Nanobody changes against a Chitinophagaceae DUF3630 protein

The target is a DUF3630 family protein from Chitinophagaceae bacterium, possibly one domain of it: MSVTLRTNLGSTEAVLSDDGTLNLFYQIADIVSRDLKVRFLQKEDDVDSVNWIFRYKGQNFTLHYSIYNGISILPAASKDAERNNKVLTEMAIVVGSRLDNGTAVRKRA

The starting nanobody, numbered sequentially along its chain: QVQLQESGGGLVQAGGSLRLSCAASGSIFSFDKAGWYRQAPGKQREFVAISALSVQVYAGSVKGRFTISRDNAKNTVYLQMNSLEPEDTAVYYCNVRDDDNSYWGQGTQVTVSA

All structures and outcomes here are computed predictions, not measurements.

Mutant 1. In the binder's CDR2, Leu53 rests on target Ser97, while Ser54 hydrogen-bonds to target Asp100 and, through its backbone, to Met1. What follows from Leu53 to Trp and Ser54 to Arg? Prediction: The modelled interaction gets weaker than in the starting design, which remains the baseline. Arg54 forms a salt bridge with Asp100, but Trp53 only grazes Ser97, so the lost packing may outweigh the charge pairing.

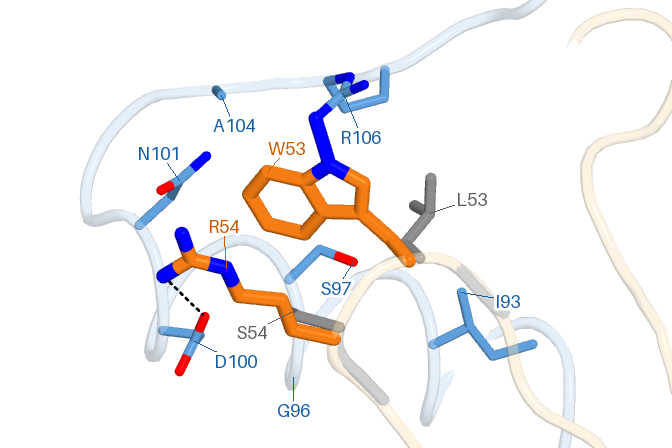
Leu53 to Trp and Ser54 to Arg near target Ser97 and Asp100, with old side chains gray, new ones orange and target residues blue. The close-ups each come from a single predicted structure, whose polar contacts are dashed; the description keeps to bonds found in a majority of the models.

Mutant 2. Binder Asp32 in CDR1 has no steady contact, Leu53 meets target Ser97, and Gln56 pairs its backbone with target Met1 and Val3. How do Asp32 to Lys, Leu53 to Gly and Gln56 to Thr fare? Prediction: Predicted binding is reduced, and no reliable pose emerges. Glycine may cost packing and loosen CDR2.

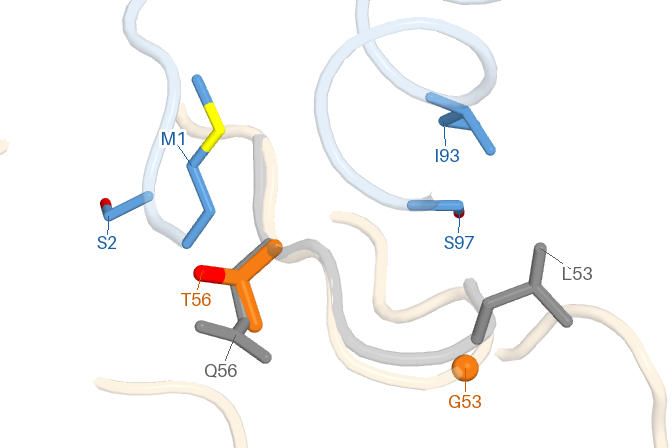
Leu53 to Gly and Gln56 to Thr near target Met1, Ser2 and Ser97.

Mutant 3. Binder Gln56 bonds to the target's first strand, whereas Arg97 in CDR3 makes no lasting contact. What about Gln56 to Thr with Arg97 to Glu? Prediction: Predicted binding is essentially unchanged, and the baseline stays. Thr56 keeps the bonds to target Met1 and Val3, which need only backbone atoms, and Glu97 is also unengaged.

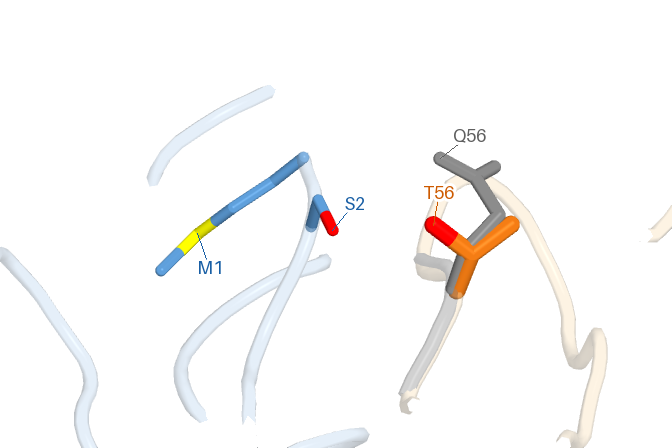
Gln56 to Thr beside target Met1 and Ser2.

Mutant 4. In CDR2, Val55 lies against target helix residues Ile93, Gly96 and Ser97, Val57 touches target Val3 and Leu5, and Tyr58 bonds to their backbone. What do Val55 to Ile, Val57 to Ile and Tyr58 to Trp do? Prediction: The modelled interaction gets much weaker, with no dependable pose. Crowding, perhaps at position 55, is plausible but not isolated.

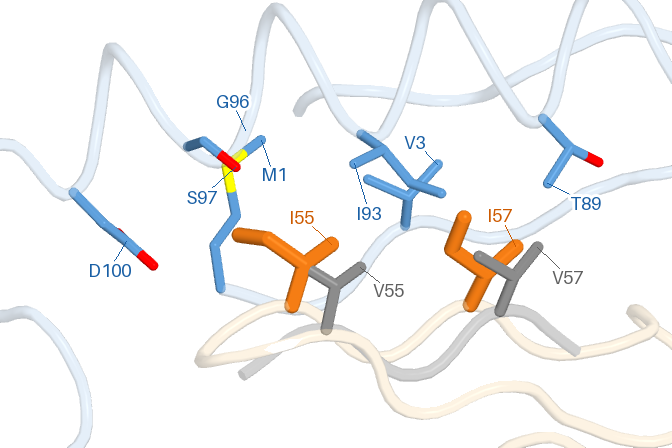
Val55 to Ile and Val57 to Ile among target Val3, Ile93, Gly96 and Ser97.

Mutant 5. Binder Ser54 hydrogen-bonds to target Asp100, and Val55 sits on the target helix. What is expected of Ser54 to Glu with Val55 to Ala? Prediction: Predicted affinity is far lower, and the binder's placement is uncertain. Glutamate probably repels Asp100, while alanine offers Ile93 less hydrophobic surface.

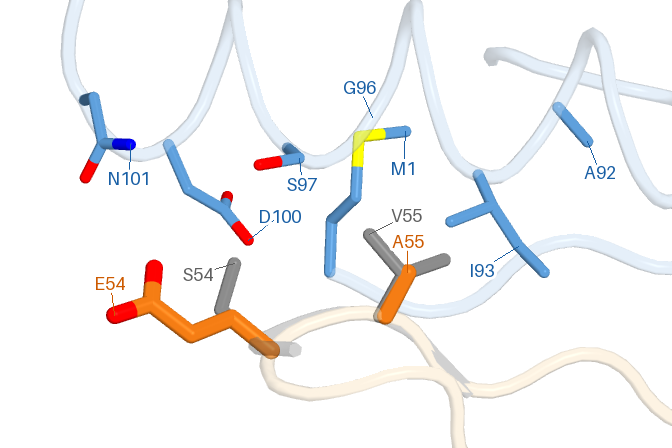
Ser54 to Glu and Val55 to Ala, overlaid on the baseline pose near target Ile93, Gly96 and Asp100.

Mutant 6. Binder Ser54, Gln56 and Tyr58 pair with the target's first strand, and Ser54 also bonds to target Asp100. How do Ser54 to Ala, Gln56 to Ser and Tyr58 to Phe compare? Prediction: This mutant is much less likely to bind, by the model, and has no trustworthy pose. Losing the hydroxyl at position 54 may contribute.

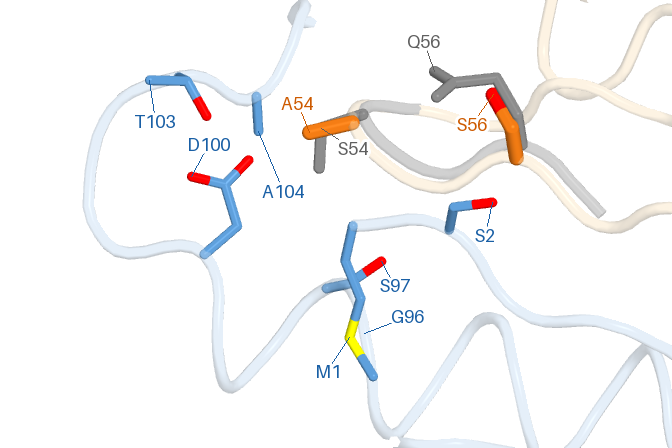
Ser54 to Ala and Gln56 to Ser near target Met1, Ser2 and Asp100.

Mutant 7. Binder Ser54 meets target Asp100, Val55 the helix around Gly96, and Val57 the strand at Val3 and Leu5. What comes of Ser54 to Arg, Val55 to Arg and Val57 to Leu? Prediction: The set is predicted to weaken binding sharply, leaving the pose unresolved. Mutant 1 stays docked with Arg54, so suspicion falls on the other changes, especially a long, charged Arg55 against the helix.

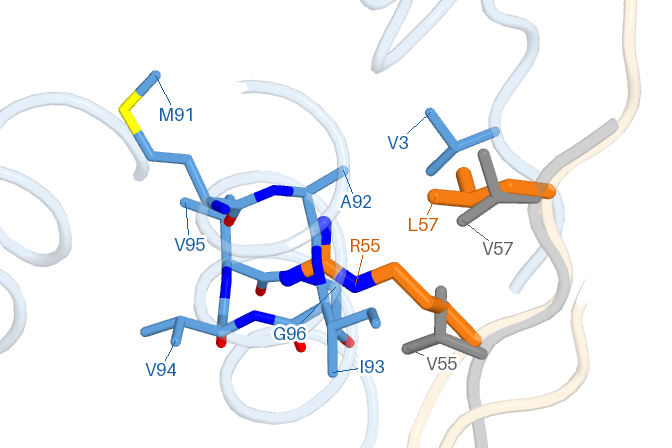
Val55 to Arg and Val57 to Leu, overlaid on the baseline pose near target Val3, Ile93 and Gly96.

Mutant 8. In CDR2, Ile50 brushes target Thr89, and Tyr58 bonds to the backbone of target Val3 and Leu5. What happens with Ile50 to Pro and Tyr58 to Val? Prediction: Predicted binding is greatly reduced, without a credible pose. Proline lacks an amide hydrogen and may distort the binder's own sheet.

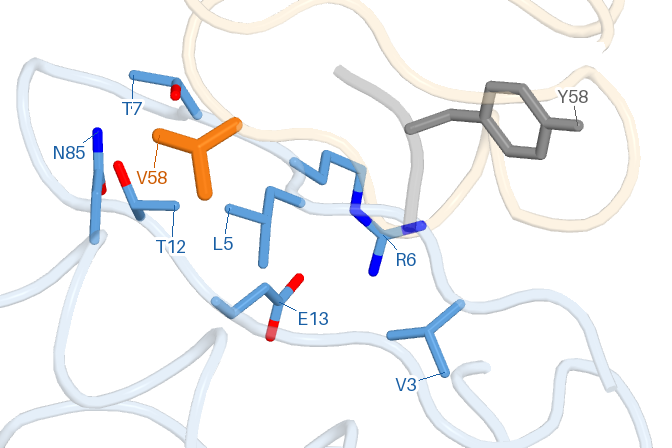
Tyr58 to Val, overlaid on the baseline pose near target Val3, Leu5 and Arg6.

Mutant 9. Binder Val57 packs against target Val3 and Leu5, and Tyr58 pairs with their backbone. What do Val57 to Ile and Tyr58 to His bring? Prediction: Predicted affinity is higher, and this becomes the baseline. Ile57 now touches target Val3, Thr89 and Ile93, while His58 preserves the pairing. The extra methyl group may bridge strand and helix, though histidine could also contribute.

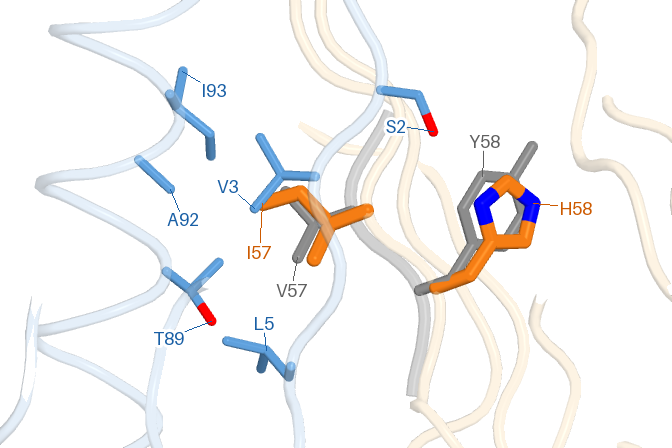
Val57 to Ile and Tyr58 to His near target Val3, Leu5, Thr89 and Ile93.

Mutant 10. Binder Ser54 bonds to target Asp100, and Ile57 nestles among target Val3, Thr89 and Ile93. How does the model treat Ser54 to Lys with Ile57 to Tyr? Prediction: The modelled interaction gets far weaker, and no pose is convincing. Lysine could complement Asp100, but tyrosine may be too bulky between strand and helix.

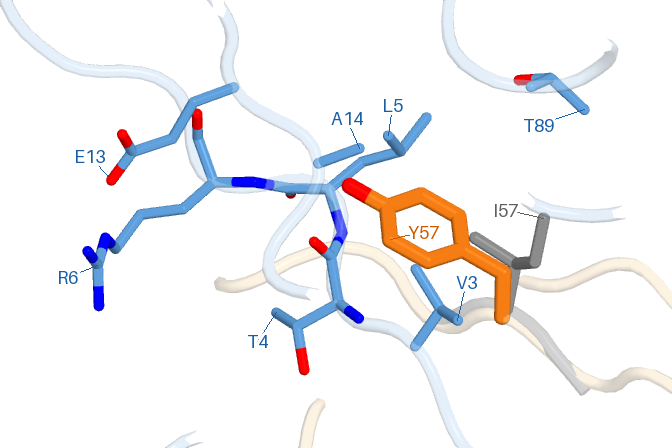
Ile57 to Tyr, overlaid on the baseline pose near target Val3, Leu5 and Thr89.

Mutant 11. Binder Ser54 bonds to target Met1 and Asp100, Gln56 to Met1 and Val3, and Asp98 in CDR3 has no steady partner. What if all three change to Thr? Prediction: Predicted binding is greatly reduced. The pose shifts, yet Thr54 and Thr56 keep those bonds and Thr98 stays unengaged, so the contacts do not explain the loss.

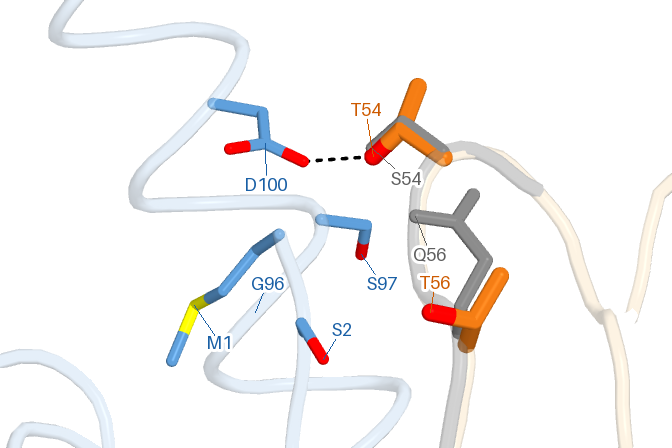
Ser54 to Thr and Gln56 to Thr near target Met1, Ser2 and Asp100.

Mutant 12. In CDR2, Ile50 skims target Thr89, and Ala59 skims target Thr4 and Leu5. What results from Ile50 to Tyr and Ala59 to Asn? Prediction: Predicted affinity is much lower. Asn59 remains marginal, and Tyr50 reaches target Ile93, but binder Lys33 loses Ile93 and Leu53 loses target Ser97. The ring may push its neighbours off the helix.

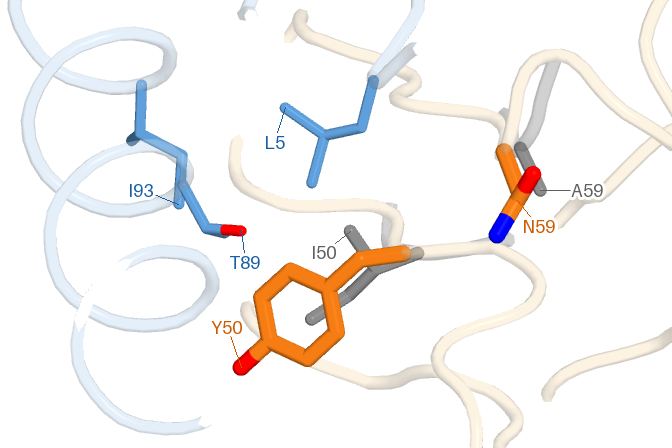
Ile50 to Tyr and Ala59 to Asn near target Leu5, Thr89 and Ile93.

Mutant 13. Binder Ser54 bonds to target Met1 and Asp100, while Arg97 and Asp98 in CDR3 lack steady contacts. What about Ser54 to Thr, Arg97 to Glu and Asp98 to Thr? Prediction: The trio is predicted to strengthen binding and joins the baseline. Thr54 keeps serine's bonds, CDR3 stays unengaged, and binder Ile57 loses target Ile93. These contacts do not account for the gain, and since mutant 11 shares Thr54 and Thr98, the combination seems to matter.

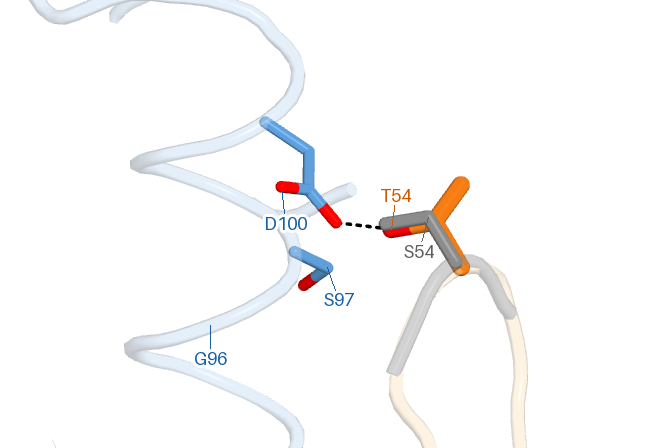
Ser54 to Thr beside target Gly96, Ser97 and Asp100.

Mutant 14. Binder Thr54 hydrogen-bonds to target Asp100, and Ile57 contacts target Val3, Leu5 and Thr89. How do Thr54 to Leu and Ile57 to Phe fare? Prediction: By the model, the mutant is far less likely to bind, and its pose is uncertain. Leucine has no hydroxyl for Asp100, and phenylalanine may overfill the space at position 57.

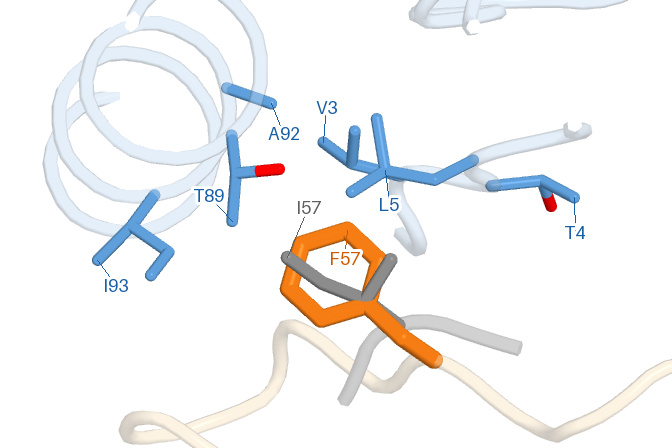
Ile57 to Phe near target Val3, Leu5, Thr89 and Ile93.

Mutant 15. Binder Ile50 lightly touches target Thr89, and Val55 covers target Ile93, Gly96 and Ser97. What follows from Ile50 to Leu with Val55 to Ser? Prediction: The modelled interaction gets much weaker, with no reliable placement. Small, polar serine is probably a poor substitute for valine on this helix, although Leu50 may share responsibility.

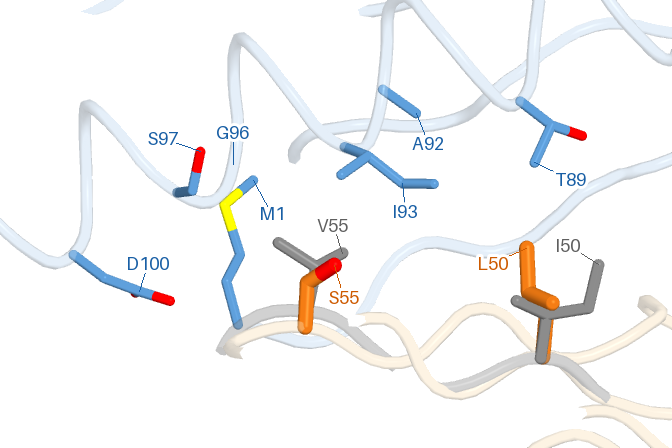
Ile50 to Leu and Val55 to Ser, overlaid on the baseline pose near target Thr89, Ile93 and Gly96.

Mutant 16. Binder Ala34 in CDR1 has no steady contact, and Gln56 pairs with target Met1 and Val3. What do Ala34 to Met and Gln56 to Thr do? Prediction: Predicted binding is improved, and both changes enter the baseline. Thr56 keeps the pairing and Met34 gains no steady contact, so any benefit seems indirect. Threonine may favor the strand shape, or methionine may fill the nanobody's core.

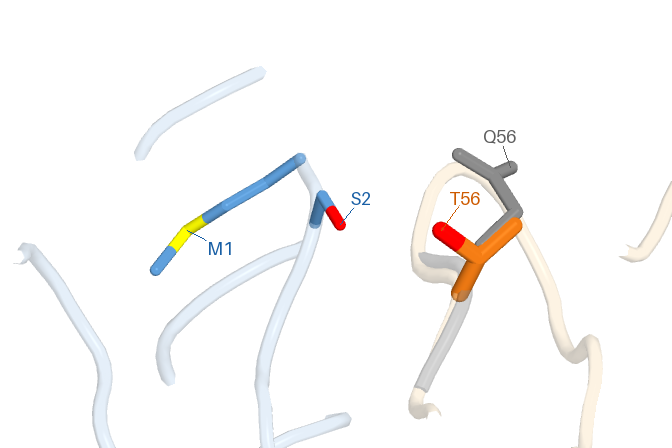
Gln56 to Thr next to target Met1 and Ser2.

Mutant 17. In CDR2, Ala52 rests on target Ile93, Thr54 bonds to target Met1 and Asp100, and Ala59 grazes target Thr4 and Leu5. What comes of Ala52 to Met, Thr54 to Tyr and Ala59 to Trp? Prediction: Predicted affinity is far lower. Met52 keeps Ile93, Trp59 meets target Leu5, Arg6 and Thr12, and binder Ser27, Phe29 and Phe31 reach target Arg106 or Arg108. However, Tyr54 loses Asp100 and binder Leu53 loses target Ser97, suggesting that the added bulk disturbs the helix contacts.

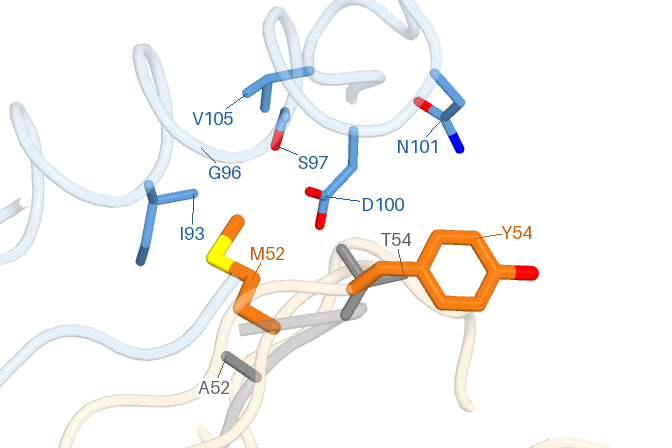
Ala52 to Met and Thr54 to Tyr near target Ile93, Ser97 and Asp100.

Mutant 16 is the best design overall, with a confidently modelled interface and far stronger predicted binding than the start. It carries Met34, Thr54, Thr56, Ile57, His58, Glu97 and Thr98: QVQLQESGGGLVQAGGSLRLSCAASGSIFSFDKMGWYRQAPGKQREFVAISALTVTIHAGSVKGRFTISRDNAKNTVYLQMNSLEPEDTAVYYCNVETDDNSYWGQGTQVTVSA

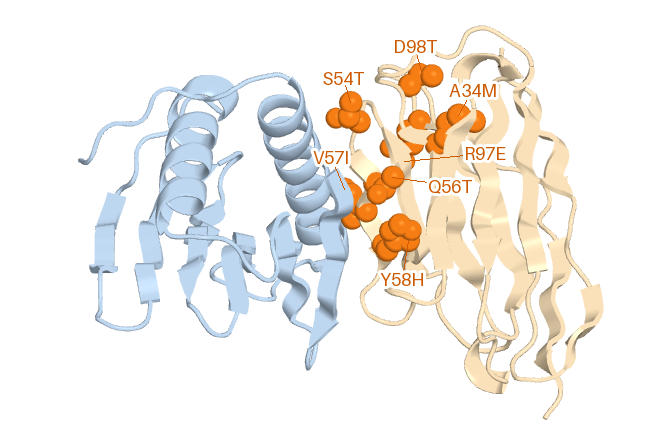
The final complex, with the target pale blue, the binder pale orange and side chains that differ from the start as orange spheres.

The predictions favor a binder that extends the target's first strand while packing against its helix. Binder positions 54, 56, 58 and 60 pair by backbone with target Met1, Val3 and Leu5, with threonine at 56 and histidine at 58 in the best design. Position 54 appears to suit a small hydroxyl side chain for target Asp100. Compact hydrophobic residues are favored at 55, where valine covers target Ile93, Gly96 and Ser97, and at 57, where isoleucine meets target Val3 and Thr89.

Supporting contacts run from binder Lys33 and Ala52 to target Ile93, Leu53 to Ser97, and Phe47 to Leu5. Binder Lys63 touches target Thr4 and forms a salt bridge with Asp18.

The predictions disfavor replacing binder Val55, Leu53 or Ile50, putting aromatic rings at 57, and placing large or acidic side chains at 54. Every mutant combines changes, so these preferences are inferences about individual positions.